The target is an S-adenosylmethionine decarboxylase from Chitinophagaceae, possibly a single domain of it: MPPVKYLPGTHIIASLETADIALLTTHEAFQQEINRLIASYDLHNLGAVYHNFSPAGFTAVICLSESHISIHTWPEFGKVNLDIYLSNYKRCNDGTVQAIYEALVTFFKARVLQHHNLNR
The starting binder is a nanobody, a small antibody domain that binds through three loops, CDR1 to CDR3: DVQLVESGGGSVQAGGSLRLSCAASGRTSEIGVMAWFRQAPGKEREFVVAILKRVGIASYADSVKGRFTISVDNAKDTVYLQMNSLKPEDTAVYYCAARGLGSPGDDEYDYWGLGTQVTVSS

A model of the two together, with the target as the first chain:
């Protein structure tokens, strides 16, 4: 039997900035958007942690069968830090990583401060 | 360092109002969040309200929503707590608290005042 070769996946790490601070205050709107994206790309949510900080801000880690998405907002700076990592084990997800990234930039009405594509 | 000094406590009849102040001094440019906590005799300290100093967004405990309003005067590095429609269960020592910029946990306040007594009689 030929050995299964590990295929690197795409990991996007980004920092965003937005003037729409209301989007950074609580996780519920983001949770709706990311659940929509997860469903539309046939990704499987294995579990997620969402936490709203007092007085404002949120963090989340979303565990997927094909890796993970994480986010942390900083309303006092108008900033979002996010990570999107999808494996290429069963299918190529490079396009999906890029599409989810672009959807989140649009959702936050953001400009990109930093953007890094990594293969791992 | 940051020092916090509360004022404005006192005694009032139920239904009345009080306005607390918390003046910050020292390295106040490091303050990101200011908050009020309270502790009644024999009870644990409880959260009342916090405000994100730079943007003015506040979050209130359910027990005080609609009755208490926090505000900040950044020029004086002072926060105010307007307490309206006071009830006997609001009787407590009220503490001002502050924490720095960045993302500490919800309950990890670095600086605390000595407190001011609020007494609400029926």
């Amino acid at each position: 039997m030929p050995p299964v070769k590990y295929l690197p996946g795409t990991h996007i790490i980004a920092s965003l900035e937005t003037a729409d601070i209301a989007l950074l205050t609580t996780h519920e709107a983001f949770q709706q958007e990311i659940n929509r994206l997860i469903a539309s790309y046939d990704l499987h949510n294995l579990g997620a942690v969402y936490h709203n900080f007092s007085p404002a801000g949120f963090t989340a880690v979303i565990c997927l069968s094909e890796s993970h998405i994480s986010i942390h907002t900083w309303p006092e700076f108008g900033k979002v830090n996010l990570d999107i990592y999808l494996s290429n084990y069963k299918r190529c997800n490079d396009g999906t990583v890029q599409a989810i990234y672009e959807a989140l930039v649009t959702f936050f009405k953001a400009r990109v401060l930093q953007h890094h594509n990594l293969n791992r | 360092d940051v020092q916090l000094v509360e004022s404005g406590g006192g005694s009032v009849q139920a239904g009345g109002s009080l306005r607390l102040s918390c003046a910050a001094s020292g390295r106040t440019s490091e303050i990101g969040v200011m908050a009020w906590f309270r502790q009644a005799p024999g009870k644990e300290r409880e959260f009342v309200v916090a405000i994100l100093k730079r943007v003015g967004i506040a979050s209130y405990a359910d027990s005080v929503k609609g009755r208490f309003t926090i505000s900040v005067d950044n020029a004086k590095d002072t926060v105010y707590l307007q307490m309206n429609s006071l009830k006997p269960e609001d009787t407590a020592v009220y503490y001002c608290a502050a924490r720095g910029l960045g993302s500490p946990g919800d309950d990890e306040y670095d600086y605390w005042g000595l407190g001011t007594q609020v007494t609400v009689s029926s």

Enzymes of this family make the aminopropyl donor used in polyamine synthesis. The site was a patch built mainly from two loops of the target, one around S54, P55 and A56, the other around P75, E76 and F77. In the starting design, V33 in CDR1 and A50 and S59 in CDR2 all rested on the target's P55, while L52 in CDR2 covered P75 and E76. From CDR3, L101 sat against F77, R99 hydrogen-bonded to the backbone of S54, and D106 hydrogen-bonded to H51 and to the backbone of S54. Structures and binding changes alike came from computation; nobody measured them. Residues are numbered sequentially along each chain.

Trial 1 made two replacements in CDR2 of the starting design, I51F + S59P. I51 had only grazed the target's P55, whereas S59 packed against it. By the model's reckoning, the I51F + S59P variant was a much weaker binder than the best design so far, which therefore stayed the starting design. The model gave no placement of the variant that could be trusted, so no contacts explain the result. Proline is rigid and phenylalanine bulky, and either may have disturbed the loop.

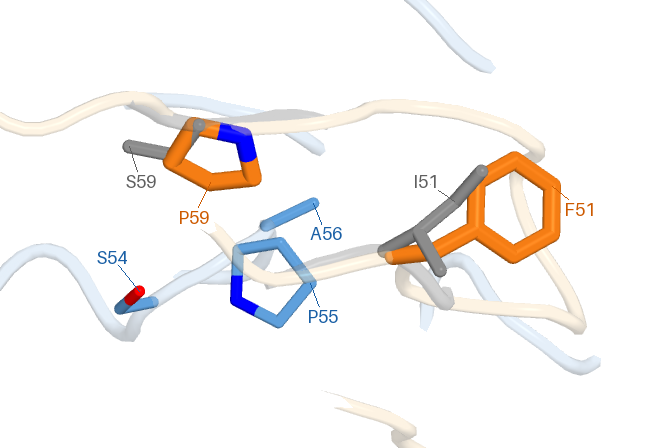
Close-up of I51F + S59P laid onto the earlier design's pose, with the old side chains gray, the new ones orange and the target's S54, P55 and A56 blue. The close-ups each come from a single predicted structure, whose polar contacts are dashed; only those that persist from model to model count as bonds in the text.

Trial 2 went back to the starting design and made one replacement in CDR3, P104H. P104 had no lasting contact with the target. The P104H change was predicted to help binding, and the variant became the best design so far. H104 packed against the target's F53, H72 and W74 and hydrogen-bonded to H72. Nearby, the backbone of G102 now hydrogen-bonded to W74 and E76, and L101 reached E76. A likely reason is that histidine is both aromatic and polar, so it can stack on rings and also hydrogen-bond, which a proline side chain cannot.

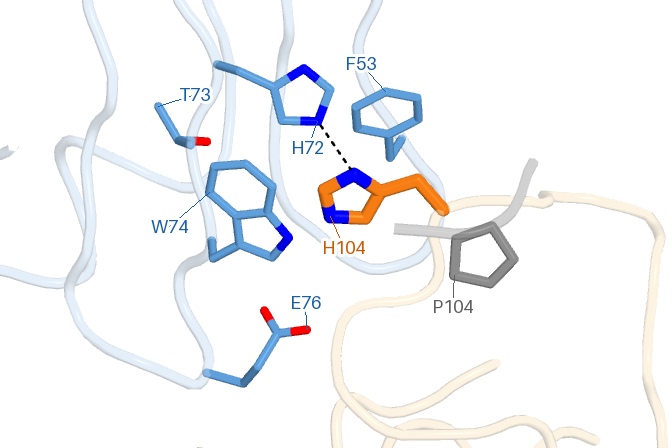
Close-up of P104H with the target's F53, H72, T73, W74 and E76.

Trial 3 combined A50P + A58T in CDR2 with D106Q in CDR3. A50 packed on the target's P55 and A58 merely brushed it; D106 packed on F53 and hydrogen-bonded to H51 and to the backbone of S54. It was the A50P + A58T + D106Q variant whose binding was assessed here, and that binding was predicted to be weaker than that of the best design so far, which was kept. P50 and T58 touched P55 much as before, but Q106 lost its target contacts, S59 came away from P55, and G102 lost its bond to W74. Losing the aspartate's negative charge may have mattered, though the trial cannot separate the three replacements.

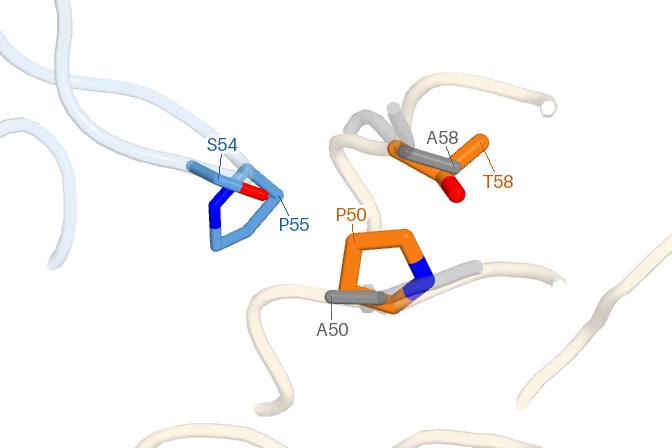
Close-up of A50P + A58T with the target's S54 and P55.

Trial 4 paired S59G in CDR2 with G102L in CDR3. S59 packed on the target's P55, and G102 used its backbone to hydrogen-bond to W74 and E76. In this binder, S59G + G102L was predicted to reduce binding greatly, and the best design so far was unchanged. L102 packed on P55, A56, P75 and E76, but its backbone bonds were gone, G59 scarcely met P55, and L101 left E76 and F77. The larger side chain at 102 probably pushed its neighbors aside; how much S59G contributed is unknown.

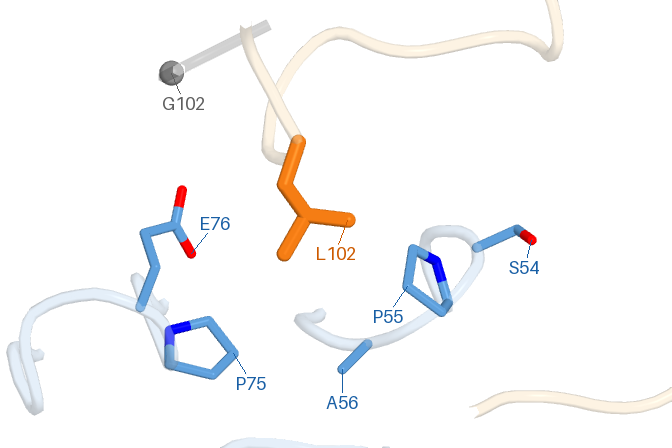
Close-up of G102L, with the old binder laid onto the new pose and the target's S54, P55, A56, P75 and E76.

Trial 5 made two replacements in CDR1, E30I + V33T. E30 had no lasting target contact, and V33 packed on P55. Binding to the target after E30I + V33T was predicted to be about unchanged, tentatively, so the replacements were not carried forward. T33 still packed on P55, I30 touched nothing, and H104 gained a hydrogen bond to E76. Valine and threonine are close in size, which probably explains why the contact survived.

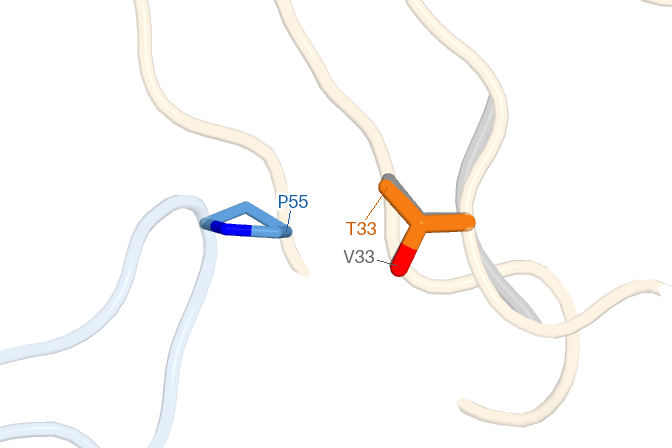
Close-up of V33T with the target's P55.

Trial 6 tested A50V alone. A50, in CDR2, packed on the target's P55. Here is the call for A50V: predicted binding was down, and the best design so far stood. V50 touched S54 as well as P55, L52 gained P55, and H104 gained a hydrogen bond to E76, yet G102 lost its backbone bond to W74. More contact did not mean a better prediction; the bulkier valine may have crowded a tight spot.

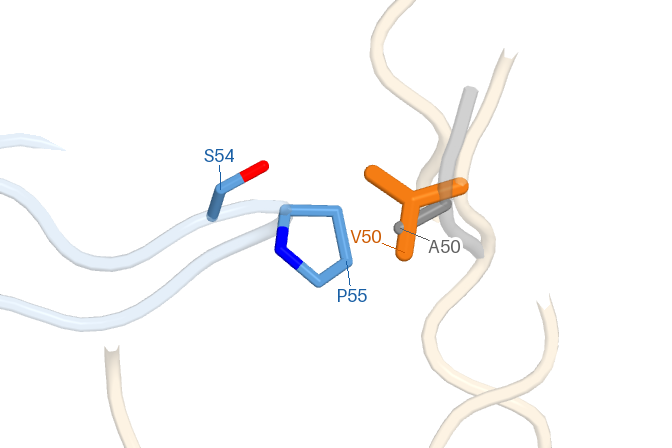
Close-up of A50V with the target's S54 and P55.

Trial 7 joined two CDR2 replacements, L52N + S59G. L52 packed on the target's P75 and E76, and S59 on P55. By the model's reckoning, the L52N + S59G variant was a far weaker binder than the best design so far, which was retained. No reliable placement emerged, so the new contacts are unknown. Exchanging greasy leucine for polar asparagine would be expected to weaken packing on a proline, but S59G changed too.

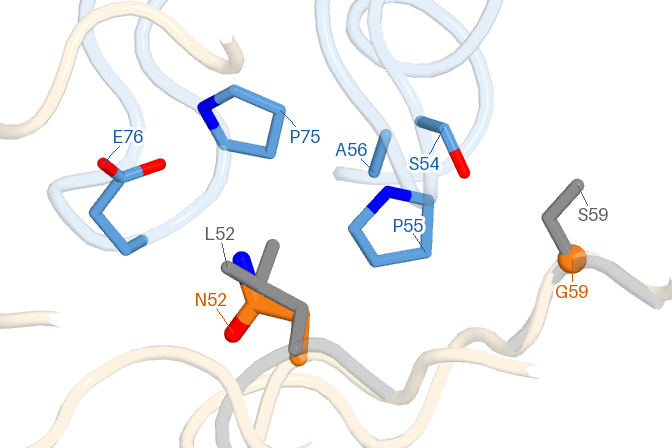
Close-up of L52N + S59G with the target's S54, P55, A56, P75 and E76.

Trial 8 spread three replacements over the three loops: V33F, I57P and H104L. V33 packed on P55, I57 on A56, and H104 on F53, H72 and W74, with a hydrogen bond to H72. The V33F + I57P + H104L change was predicted to hurt binding badly, and the best design so far stayed in place. Again the model settled on no dependable pose. Leucine cannot replace histidine's side-chain hydrogen bond, which may be part of the reason, but the three effects cannot be untangled.

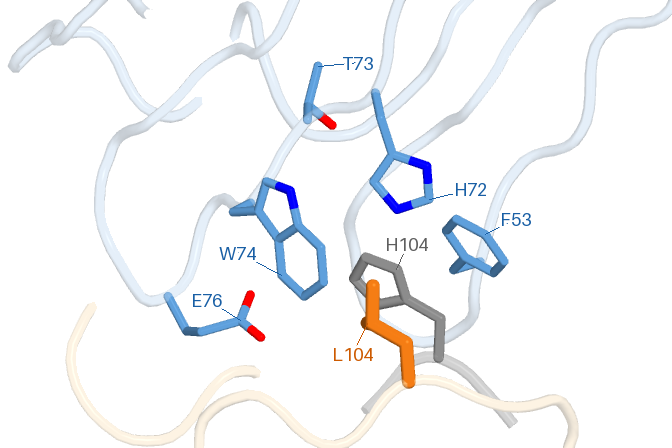
Close-up of H104L with the target's F53, H72, T73, W74 and E76.

Trial 9 introduced two arginines, K53R in CDR2 and S103R in CDR3. K53 had no lasting contact with the target, and S103 only skimmed E76. It was the K53R + S103R variant whose binding was assessed here, and that binding was predicted to be stronger than that of the best design so far. Both replacements were carried forward. Neither arginine made a steady contact, so the contacts do not explain the gain, nor can it be assigned to one of the pair.

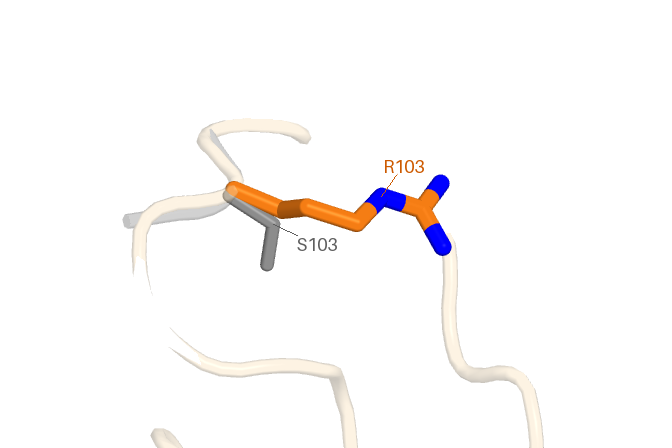
Close-up of S103R, with no target residue close enough to be drawn.

Trial 10 built on that design with V33T in CDR1 and G100P + D110V in CDR3. V33 packed on the target's P55; G100 and D110 had no steady contact. In this binder, V33T + G100P + D110V was predicted to boost binding, and all three replacements joined the best design so far. T33 kept P55, while P100 and V110 touched nothing. H104 exchanged its hydrogen bond to H72 for one to E76, and D106 lost its bonds to H51 and S54. V33T had looked neutral beside E30I, so the gain may lie with the other two or with the combination; the contacts do not settle it.

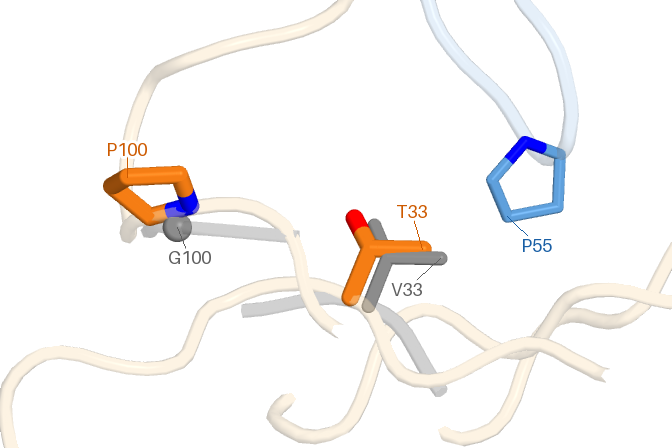
Close-up of V33T + G100P with the target's P55.

Trial 11 tested G102Y in CDR3. G102 had no side chain to offer, but its backbone hydrogen-bonded to W74 and E76. Binding to the target after G102Y was predicted to be greatly reduced, tentatively, and the best design so far was kept. Y102 packed on W74 and F77, and R54 gained a hydrogen bond to the backbone of E76, but G102's backbone bonds disappeared and V55 left I21. The big ring probably could not fit without giving up those bonds.

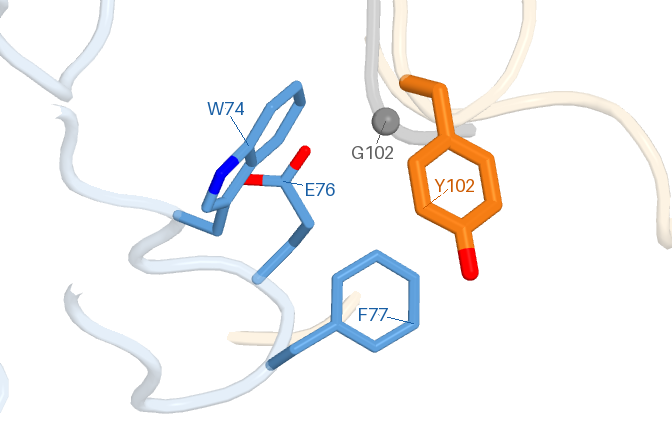
Close-up of G102Y with the target's W74, E76 and F77.

Trial 12 returned to position 50 with A50Q. A50 still packed on the target's P55. Here is the call for A50Q: predicted binding was far down, and the replacement was dropped. Q50 packed on S54 and P55 and hydrogen-bonded to S54, but L52 came off P75, S59 stopped packing on P55, and G102 lost its bond to W74. As with valine, a side chain larger than alanine seems to have cost more around it than it gained.

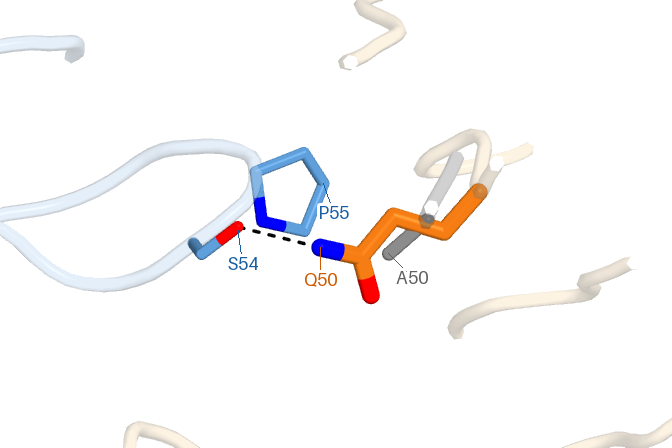
Close-up of A50Q with the target's S54 and P55.

Trial 13 tested R54N in CDR2. R54 packed on the target's E76. By the model's reckoning, the R54N variant was about as good a binder as the best design so far, which stayed as it was. N54 still packed on E76 and added a hydrogen bond to its backbone. Asparagine gives up arginine's charge and length, and the new bond may have made up for that.

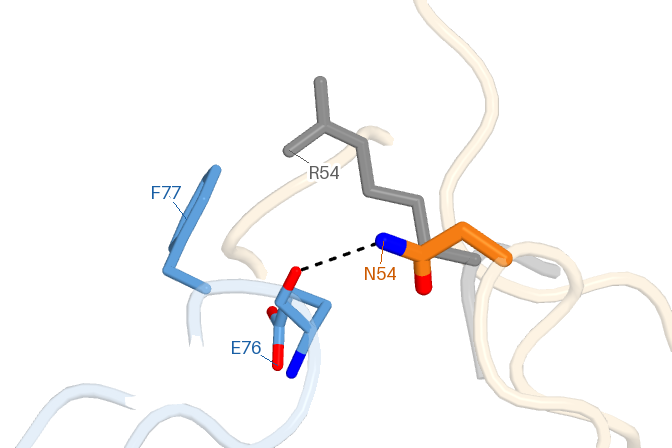
Close-up of R54N with the target's E76 and F77.

Trial 14 combined L52P in CDR2 with D106N in CDR3. L52 packed on P75 and E76, while D106 by now only grazed S54. The L52P + D106N change was predicted to hurt binding severely, and the best design so far remained. No trustworthy pose was found. Proline is smaller and stiffer than leucine and may suit this loop poorly, but the trial does not isolate it.

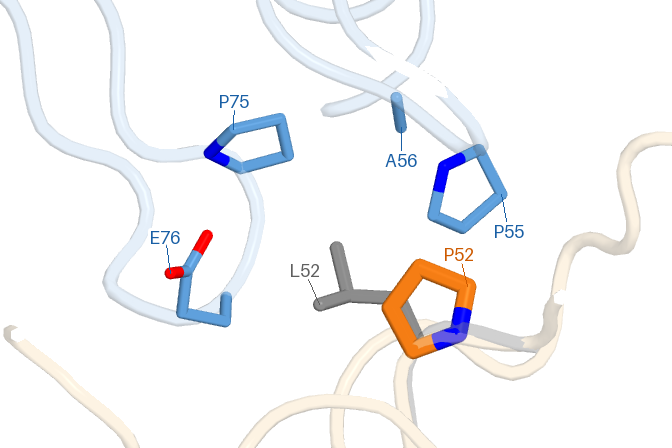
Close-up of L52P laid onto the earlier design's pose, with the target's P55, A56, P75 and E76.

Trial 15 made three replacements, R54K + G102F + H104T. R54 packed on E76; G102's backbone bonded to W74 and E76; H104 packed on F53, W74 and E76 and hydrogen-bonded to E76. It was the R54K + G102F + H104T variant whose binding was assessed here, and that binding was predicted to be far weaker than that of the best design so far, which was kept. K54 hardly met E76, F102 packed only on F77, and T104 held nothing. Threonine has no aromatic ring to stack with, a plausible part of a shared loss.

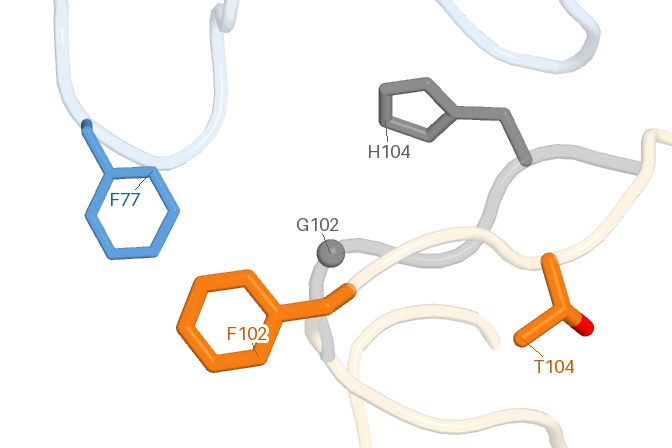
Close-up of G102F + H104T, with the old binder laid onto the new pose and the target's F77.

Trial 16 tested H104P, putting the original proline back into the improved design. H104 packed on F53, W74 and E76 and hydrogen-bonded to E76. In this binder, H104P was predicted to reduce binding sharply, and it was not adopted. P104 still packed on F53 and W74, but the bond to E76 was gone, R54 let go of E76, and G102 lost its bond to W74. Histidine's polar ring again looks like the useful feature.

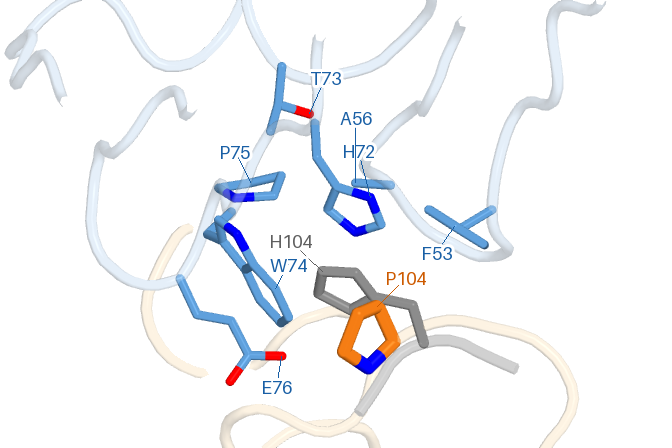
Close-up of H104P with the target's F53, A56, H72, T73, W74, P75 and E76.

That was the last trial. The overall best was the design from trial 10, carrying P104H, K53R, S103R, V33T, G100P and D110V. It was predicted to bind far better than the starting design, with moderate confidence in its interface: DVQLVESGGGSVQAGGSLRLSCAASGRTSEIGTMAWFRQAPGKEREFVVAILRRVGIASYADSVKGRFTISVDNAKDTVYLQMNSLKPEDTAVYYCAARPLGRHGDDEYVYWGLGTQVTVSS

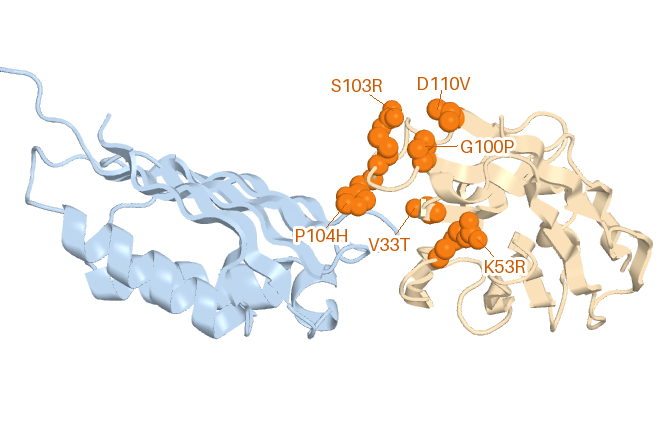
The whole final complex, with the target pale blue, the binder pale orange and the side chains that differ from the start shown as orange spheres.

What does this target want from a binder? The predictions favor histidine at 104 most clearly: gaining it helped and losing it alone hurt, as an aromatic, polar side chain suits F53, W74 and E76. They favor glycine at 102, whose backbone can bond to W74 and E76; tyrosine alone was costly, and leucine and phenylalanine fared badly in combinations. Around P55 they favor small side chains: alanine at 50, where valine and glutamine each lowered the prediction, and valine or threonine at 33. Serine at 59 and greasy leucine at 52 are best kept, though their replacements were only tried in company. At 54, arginine and asparagine both served against E76. R99, bonded to the backbone of S54, and L101, on E76 and F77, were never varied, so their importance is inferred from contacts alone. The gains from K53R + S103R and from the trio in trial 10 belong to the groups, not to any one member. What to avoid, on these predictions, is bulk at 50 or 102, loss of the histidine at 104, and judging a replacement by its own new contacts while ignoring those its neighbors lose.